# Side-chain changes in a nanobody designed against a DUF1579 protein

Target, a DUF1579 domain-containing protein from the Bacteroidota/Chlorobiota group: MKKLVFISLLALSSVSVFSQEHFKELNFLIGKWQGVESGVAGDGIGFRTYEYDLNDHYIFLKNQSSFPISEQKPIGEVHRNVGIFSYNSNTSAIVLREFHVEGFTNVYELDRKLSSSEKLVFITREIENNPGNWKARSTINKISGDEFIETFEIAFDGENYKPFLKNHWHRVR

Starting nanobody: QVQLVESGGGLVQAEGSLRLSCLVSGDVDGLVNVGWYRQAPGKQREFVARIGLFGKTYYADSVRGRFTISKDNSKKTLYLQMGSLQPEDTAVYYCRLDDYESYWGQGTQVTVSS

Computed backbone of the complex, before any changes:
């Protein structure tokens, strides 16, 4: 009885540690977050979760941003998106696919040259249903285990990124 | 330095149609949040429609199903296709751009006769 429980616990721990090693830079994101959103997209409040799923092979992101009635948004707005982080062992790439309520999909790759333990830079290698020939860059600046700043930028000309929105995220306890 | 110029207004019979255009010029990156507002004589300016950067549309209840907002990012132009026009649609129509700052056009008159 204790051997089987011990073996099962060791196997589960080994799988979790191995999967988390591929995503070690992202592990601080796991959990629930509330954010304050600002920028040209307007002022809003965000709710986000990051969770391991499918035997810890993936990290799933769920996000909802709520923008109250304002002069810029006379009937308010709710934006919803979901995403999946994956690791491609053939290329050693961390890929994020984000699906938006508007019907576009950002396919990001973590840029390891621009990234560090405290700064994660994701740059689109493709935008499905792209409204133009735009590129996007998402940057996460870790402040602590319970706080990060996220910026989303668009290169409308495909070269020069300009800020579109900023989120200040705090962990929900 | 950002300028918005409306066109396409005029006199139209009830049940008729008009297409308004708004040309955006100046140092503007895309049409991030653009919309149409209107002001009838003796009334406050009211929201008509808006379209976001990624194409999602929003309408006032009074125009839903009759008006269609659209844009062309390459031409920096916002459009309002107005159908099934009624006398109560008579107003000055303004386009608006909300970037880091808010910009208004000068307006175009729409008059719907019975």
């Amino acid at each position: 009885m204790k051997k089987l429980v011990f073996i099962s616990l060791l196997a589960l721990s080994s799988v979790s540690v191995f999967s988390q090693e591929h995503f070690k830079e992202l592990n601080f994101l796991i959990g629930k977050w509330q954010g304050v959103e600002s920028g040209v997209a307007g002022d809003g409040i965000g709710f986000r979760t990051y969770e391991y799923d499918l035997n810890d092979h993936y990290i799933f992101l769920k996000n909802q941003s709520s923008f109250p009635i304002s002069e810029q948004k006379p009937i308010g707005e709710v934006h919803r998106n979901v995403g999946i982080f994956s690791y491609n062992s053939n290329t050693s790439a961390i890929v994020l696919r984000e699906f938006h309520v508007e019907g576009f999909t950002n396919v990001y790759e973590l840029d390891r040259k621009l990234s560090s333990s405290e700064k994660l830079v994701f740059i689109t290698r493709e935008i499905e249903n792209n409204p133009g020939n735009w590129k996007a860059r998402s940057t996460i600046n870790k402040i602590s285990g319970d706080e990060f700043i996220e910026t989303f930028e668009i290169a409308f000309d495909g070269e020069n990124y300009k800020p579109f929105l900023k989120n200040h995220w705090h962990r929900v306890r | 330095q950002v300028q918005l110029v409306e066109s396409g207004g005029g006199l139209v019979q009830a049940e008729g149609s008009l297409r308004l255009s708004c040309l955006v010029s100046g140092d503007v990156d895309g049409l991030v949040n653009v919309g149409w507002y209107r002001q009838a004589p003796g009334k406050q300016r009211e929201f008509v429609a808006r379209i976001g950067l990624f194409g999602k549309t929003y309408y006032a209840d009074s125009v839903r199903g009759r008006f269609t907002i659209s844009k062309d990012n390459s031409k920096k132009t916002l459009y309002l296709q107005m159908g099934s026009l009624q006398p109560e649609d008579t107003a000055v129509y303004y386009c608006r751009l909300d970037d880091y700052e808010s910009y208004w056009g000068q307006g175009t008159q729409v008059t719907v006769s019975s």

The target site combined a largely hydrophobic patch (Val40, Phe104, Trp134, Phe156 and Phe164) with a more polar stretch from Glu71 to Glu77. The binder met it with all three CDR loops and its framework residues Tyr37 and Phe47. Numbering is sequential along each chain.

No binding was measured here; every structure and outcome is a prediction.

## Trial 1: phenylalanine in place of Val32, asparagine in place of Arg96

The binder's Val32, in CDR1, lay against target Val40 and Phe164, while Arg96, in CDR3, formed a salt bridge with target Glu71. With both changes, the binder was expected to bind far less tightly. No reliable pose emerged. The ring may have been too bulky, or the lost charge pair too costly.

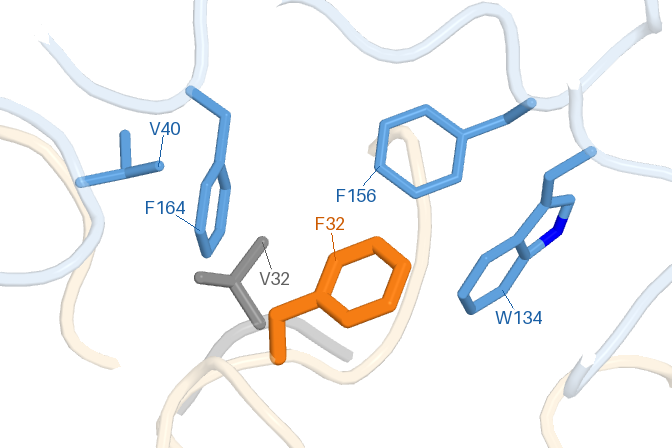
Phenylalanine in place of Val32, overlaid on the earlier pose near target Val40 and Phe164, with the old side chain gray, the new orange and target residues blue. The close-ups each come from a single predicted structure, whose polar contacts are dashed; some don't hold up in repeat predictions, and the text doesn't count them.

## Trial 2: glycine in place of Val32, leucine in place of Phe54

Besides Val32, this trial altered CDR2's Phe54, which nestled among target Glu102, Phe104, Pro131, Trp134 and Ile154. The binder ended up binding far worse in the prediction and could not be placed with confidence. Both changes removed hydrophobic surface, so either could have been responsible.

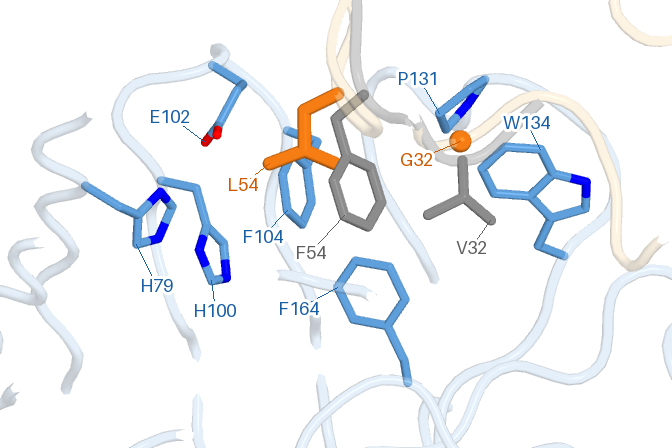
Glycine in place of Val32 and leucine in place of Phe54, overlaid on the earlier pose near target Phe104, Trp134 and Phe164.

## Trial 3: threonine in place of Arg50, lysine in place of Arg96

Arg50, in CDR2, bridged to target Glu77 while resting against the like-charged Lys73; Arg96 paired with target Glu71. This variant was predicted to be a far weaker binder than the running best, still the starting design. Its pose was uncertain. Threonine carries no charge, and lysine lacks arginine's broad hydrogen-bonding group, so both bridges may have suffered.

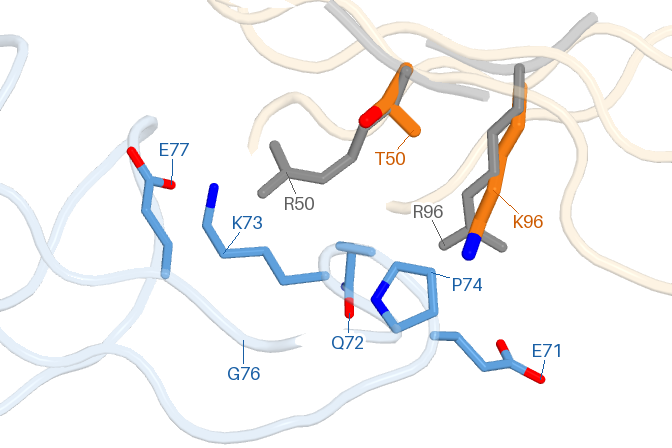
Threonine in place of Arg50 and lysine in place of Arg96, with target Glu71, Lys73 and Glu77.

## Trial 4: alanine in place of Gly30, glutamate in place of Tyr59

Gly30, in CDR1, only grazed target Phe156, as CDR2's Tyr59 did target Ile75. With these changes, the binder was expected to bind more tightly, and both were carried forward. Ala30 now packed against target Trp134 and Phe156, while Glu59 stayed peripheral. The added methyl group plausibly filled a gap beside the rings, although its effect was not isolated.

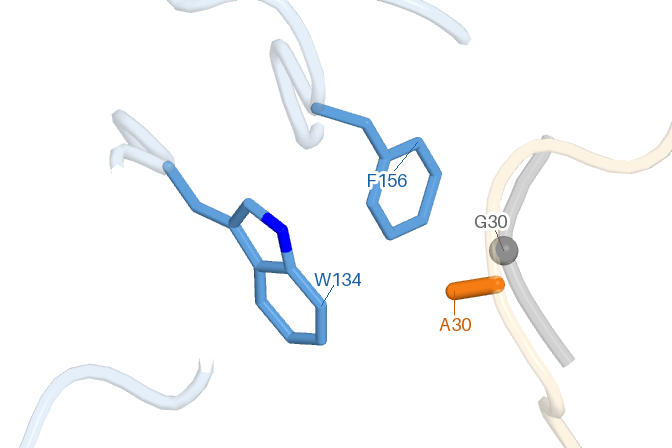
Alanine in place of Gly30, with target Trp134 and Phe156.

## Trial 5: leucine in place of Asp29, lysine in place of Arg50

Asp29, in CDR1, touched target Phe156 and formed a salt bridge with Lys162. Arg50 now hydrogen-bonded to the target's Gly76 backbone alongside its earlier contacts. The binder ended up with far worse computed binding and no dependable pose. Leucine cannot pair with a charge, and lysine may have been unable to reproduce arginine's network.

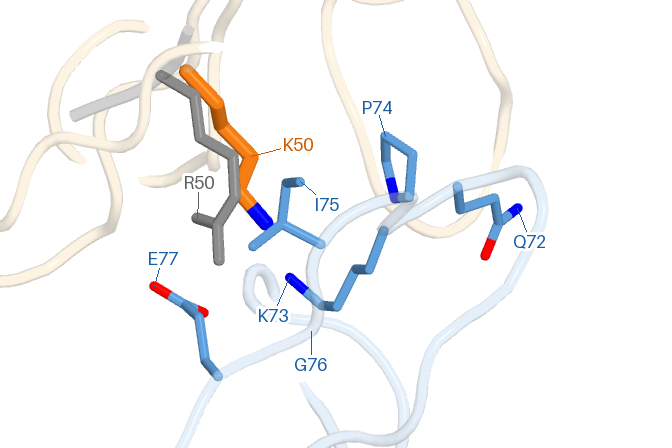
Lysine in place of Arg50, with target Lys73, Gly76 and Glu77.

## Trial 6: asparagine in place of Leu53, aspartate in place of Glu59

Leu53, in CDR2, sat against target Trp134, Phe156 and Phe164; Glu59 skimmed target Ile75. This variant was a weaker predicted binder than the running best. Asn53 hydrogen-bonded to target Ala41, Lys73 and Glu77 but left Trp134 and Phe156, and the binder's Phe54 shifted and Val32 lost target Val40. Asp59 remained marginal. The new polar bonds apparently did not repay the lost hydrophobic packing.

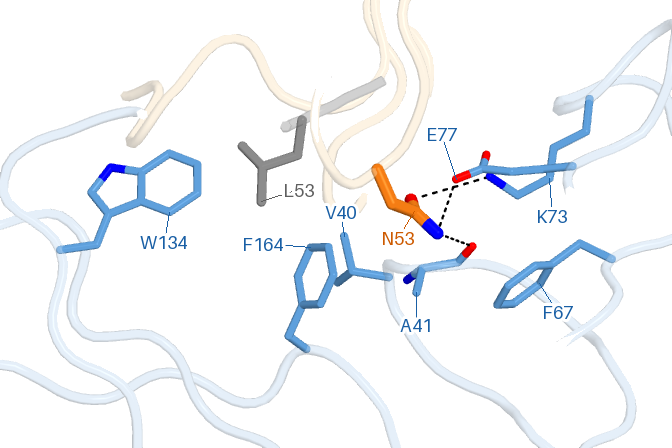
Asparagine in place of Leu53, with target Ala41, Lys73, Glu77 and Phe164.

## Trial 7: leucine in place of Phe54, lysine in place of Tyr58

Phe54 lay among target Glu102, Phe104, Pro131 and Trp134. Tyr58, also in CDR2, covered target Ile75 and hydrogen-bonded to Glu77. With both rings replaced, the binder was expected to bind far less tightly, and no convincing pose was found. Leu54 had now featured in two steep declines, suggesting a need for a ring there, though it was never tried alone.

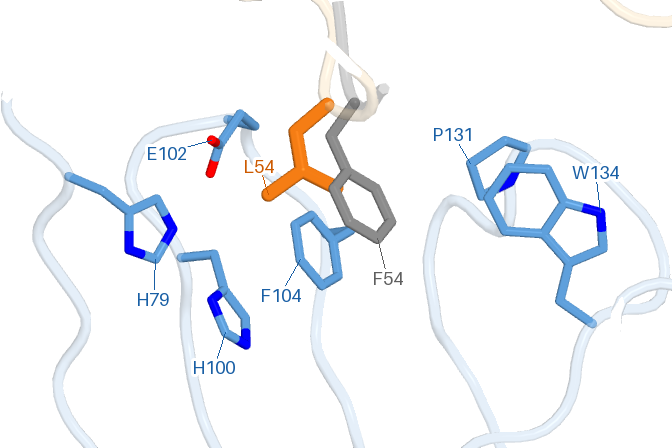
Leucine in place of Phe54, overlaid on the earlier pose near target Phe104, Pro131 and Trp134.

## Trial 8: isoleucine in place of Val32, arginine in place of Lys56

Val32 touched target Val40 and Phe164, and CDR2's Lys56 hydrogen-bonded to the target's Val78 backbone. The binder ended up binding better in the model, and both changes were kept. Ile32 additionally reached target Phe156, while Arg56 retained the hydrogen bond and lay against target Glu102. Each modest enlargement probably extended the fit without changing its chemistry.

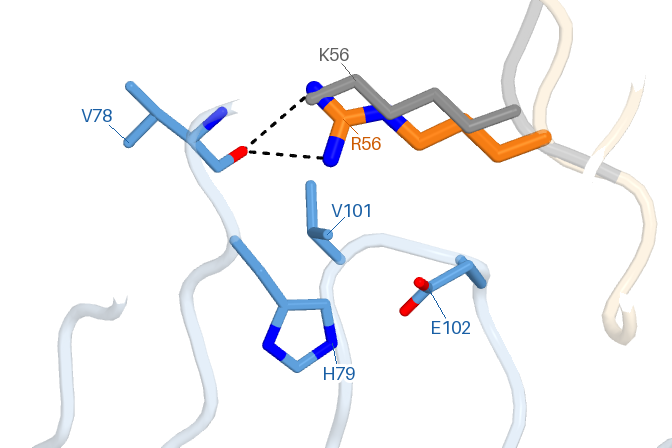
Arginine in place of Lys56, with target Val78 and Glu102.

## Trial 9: asparagine in place of Asp99, glycine in place of Glu101

In CDR3, Asp99 only brushed target Val40, and Glu101 had no lasting contact. This variant was a stronger predicted binder and became the running best. Neither new residue engaged the target steadily, so the contacts did not explain the gain.

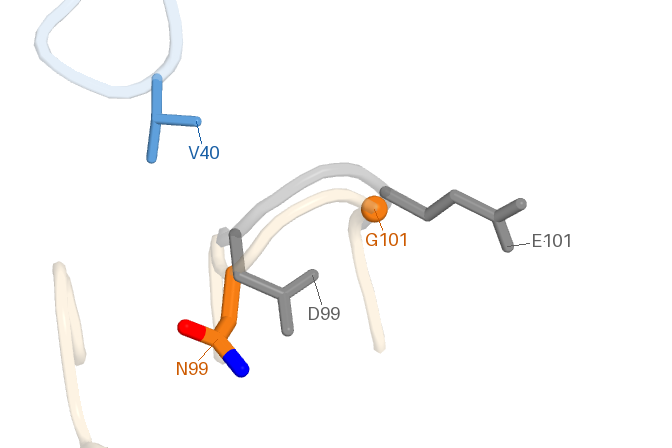
Asparagine in place of Asp99 and glycine in place of Glu101, with target Val40.

## Trial 10: glutamate in place of Asp29, asparagine in place of Ile32

Asp29 paired with target Lys162 and touched Phe156; Ile32 contacted target Val40, Phe156 and Phe164. With these changes, the binder was expected to bind less tightly. Glu29 preserved the aspartate's contacts, but Asn32 kept only Phe164, and the binder's Tyr37 lost its bond to the target's Glu71 backbone. A polar amide on a hydrophobic patch was the likelier cause.

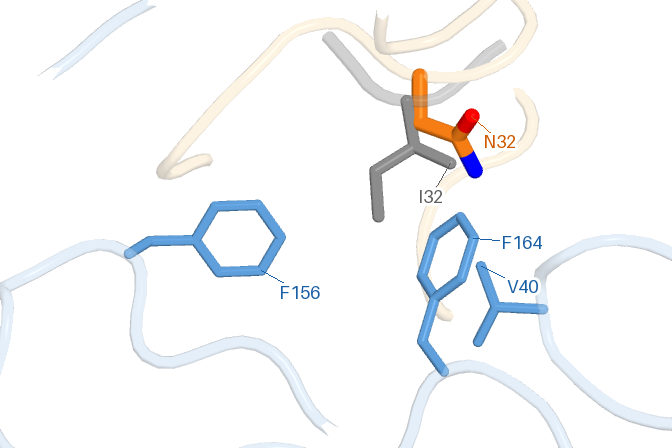
Asparagine in place of Ile32, with target Val40, Phe156 and Phe164.

## Trial 11: glycine in place of Asn33, arginine in place of Tyr100

Asn33, in CDR1, hydrogen-bonded to the target's Gln72 backbone. CDR3's Tyr100 lay against target Val40, Lys162 and Pro163, bonding to the proline's backbone. The binder ended up binding far worse by prediction. Neither replacement held a steady contact. Glycine has no side chain to offer, and arginine may have been repelled by target Lys162.

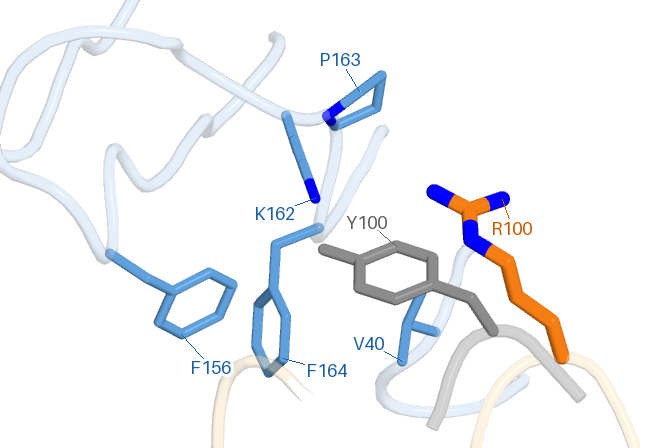
Arginine in place of Tyr100, with target Val40, Lys162 and Pro163.

## Trial 12: isoleucine in place of Ala30, serine in place of Tyr58

Ala30 touched target Trp134 and Phe156, and Tyr58 engaged target Ile75 and Glu77. This variant was computed to be a far weaker binder than the running best. Ile30 kept both aromatic contacts, but Ser58 lost Glu77 and scarcely reached Ile75. The binder's Asn33 also switched from the target's Gln72 backbone to that of Val40. Crowding at position 30, loss of the tyrosine, or both may have unsettled the interface.

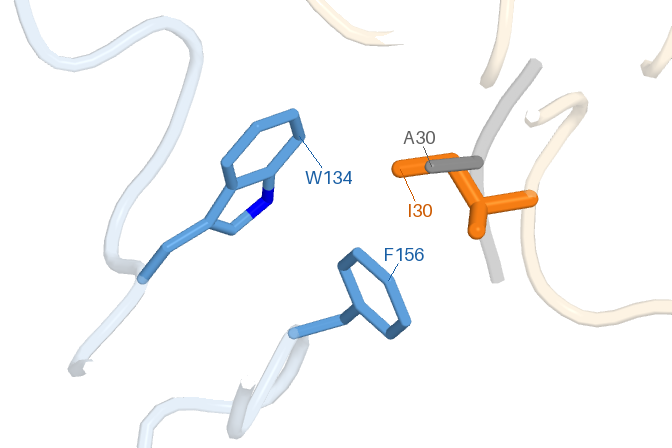
Isoleucine in place of Ala30, with target Trp134 and Phe156.

## Trial 13: tyrosine in place of Asp29, serine in place of Asp98

Asp29 bridged to target Lys162, and CDR3's Asp98 rested on target Gln72. With both acids replaced, the binder was expected to bind far less tightly. Tyr29 touched Phe156 and Lys162 without the salt bridge, Ser98 made only glancing contacts, and the binder's Ala30 lost target Trp134. Packing at position 29 seemed a poor substitute for charge, though Ser98 may have shared the blame.

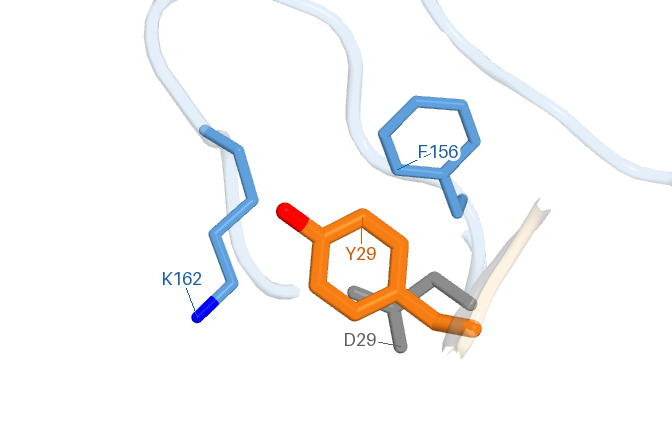
Tyrosine in place of Asp29, with target Phe156 and Lys162.

## Trial 14: valine in place of Ile32, aspartate in place of Tyr100

Ile32 spanned target Val40, Phe156 and Phe164, while Tyr100 covered target Val40, Lys162 and Pro163. The binder ended up with worse predicted binding. Val32 no longer reached Phe156, Asp100 found no stable partner, and the binder's Ala30 lost target Trp134. Since neither charge held on at position 100, tyrosine's ring and hydrogen bonding probably suited it better.

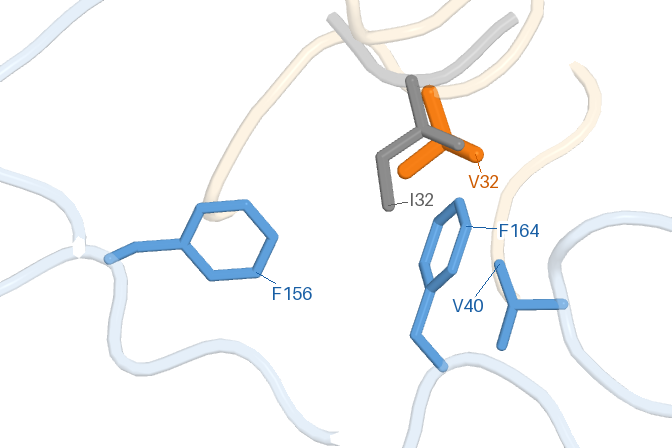
Valine in place of Ile32, with target Val40, Phe156 and Phe164.

## Trial 15: tryptophan in place of Ala30, lysine in place of Asp98

Ala30 sat against target Trp134 and Phe156, and Asp98 against target Gln72. This variant was predicted to be a far weaker binder than the running best. Trp30 added target Gly132 and Lys98 still touched Gln72, but the binder's Asn33 again traded target Gln72 for Val40. The large ring may have displaced CDR1, although the charge reversal could also have mattered.

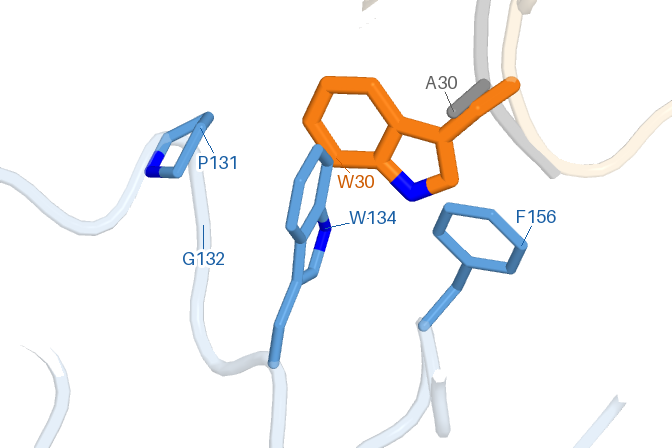
Tryptophan in place of Ala30, with target Gly132, Trp134 and Phe156.

## The final design

The best design came from trial 9 and carried Ala30, Ile32, Arg56, Glu59, Asn99 and Gly101. It was predicted to bind far better than the starting nanobody, with a confidently modelled interface.

Final sequence: QVQLVESGGGLVQAEGSLRLSCLVSGDVDALINVGWYRQAPGKQREFVARIGLFGRTYEADSVRGRFTISKDNSKKTLYLQMGSLQPEDTAVYYCRLDNYGSYWGQGTQVTVSS

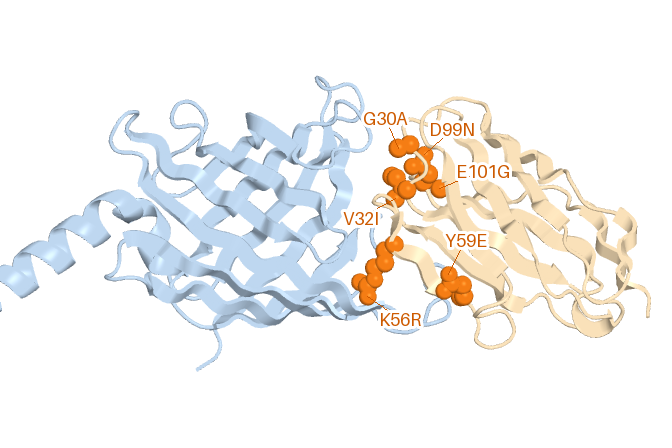
The final complex, with the target pale blue, the binder pale orange and side chains that differ from the start as orange spheres.

## What this target wants from a binder

Because changes came in pairs, preferences at single positions remain inferences. On the target's hydrophobic patch, the predictions favored closely fitted nonpolar side chains: alanine at binder position 30, isoleucine at 32, leucine at 53 and phenylalanine at 54. They also favored tyrosines at 58 and 100, which combined packing with hydrogen bonding.

Among polar contacts, they favored an acid at binder position 29 for target Lys162, and arginines at 50 and 96 for target Glu77 and Glu71. The binder's Asn33 and Arg56 bonded to target backbone, Asp98 rested on target Gln72, and the untested Tyr37 and Phe47 lay against target Pro74.

The predictions argued against bulky residues at binder position 30, polar ones at 32 or 53, and removing the interface's aromatic rings or salt bridges. Even lysine in place of Arg50 or Arg96 appeared only in variants expected to bind far less tightly.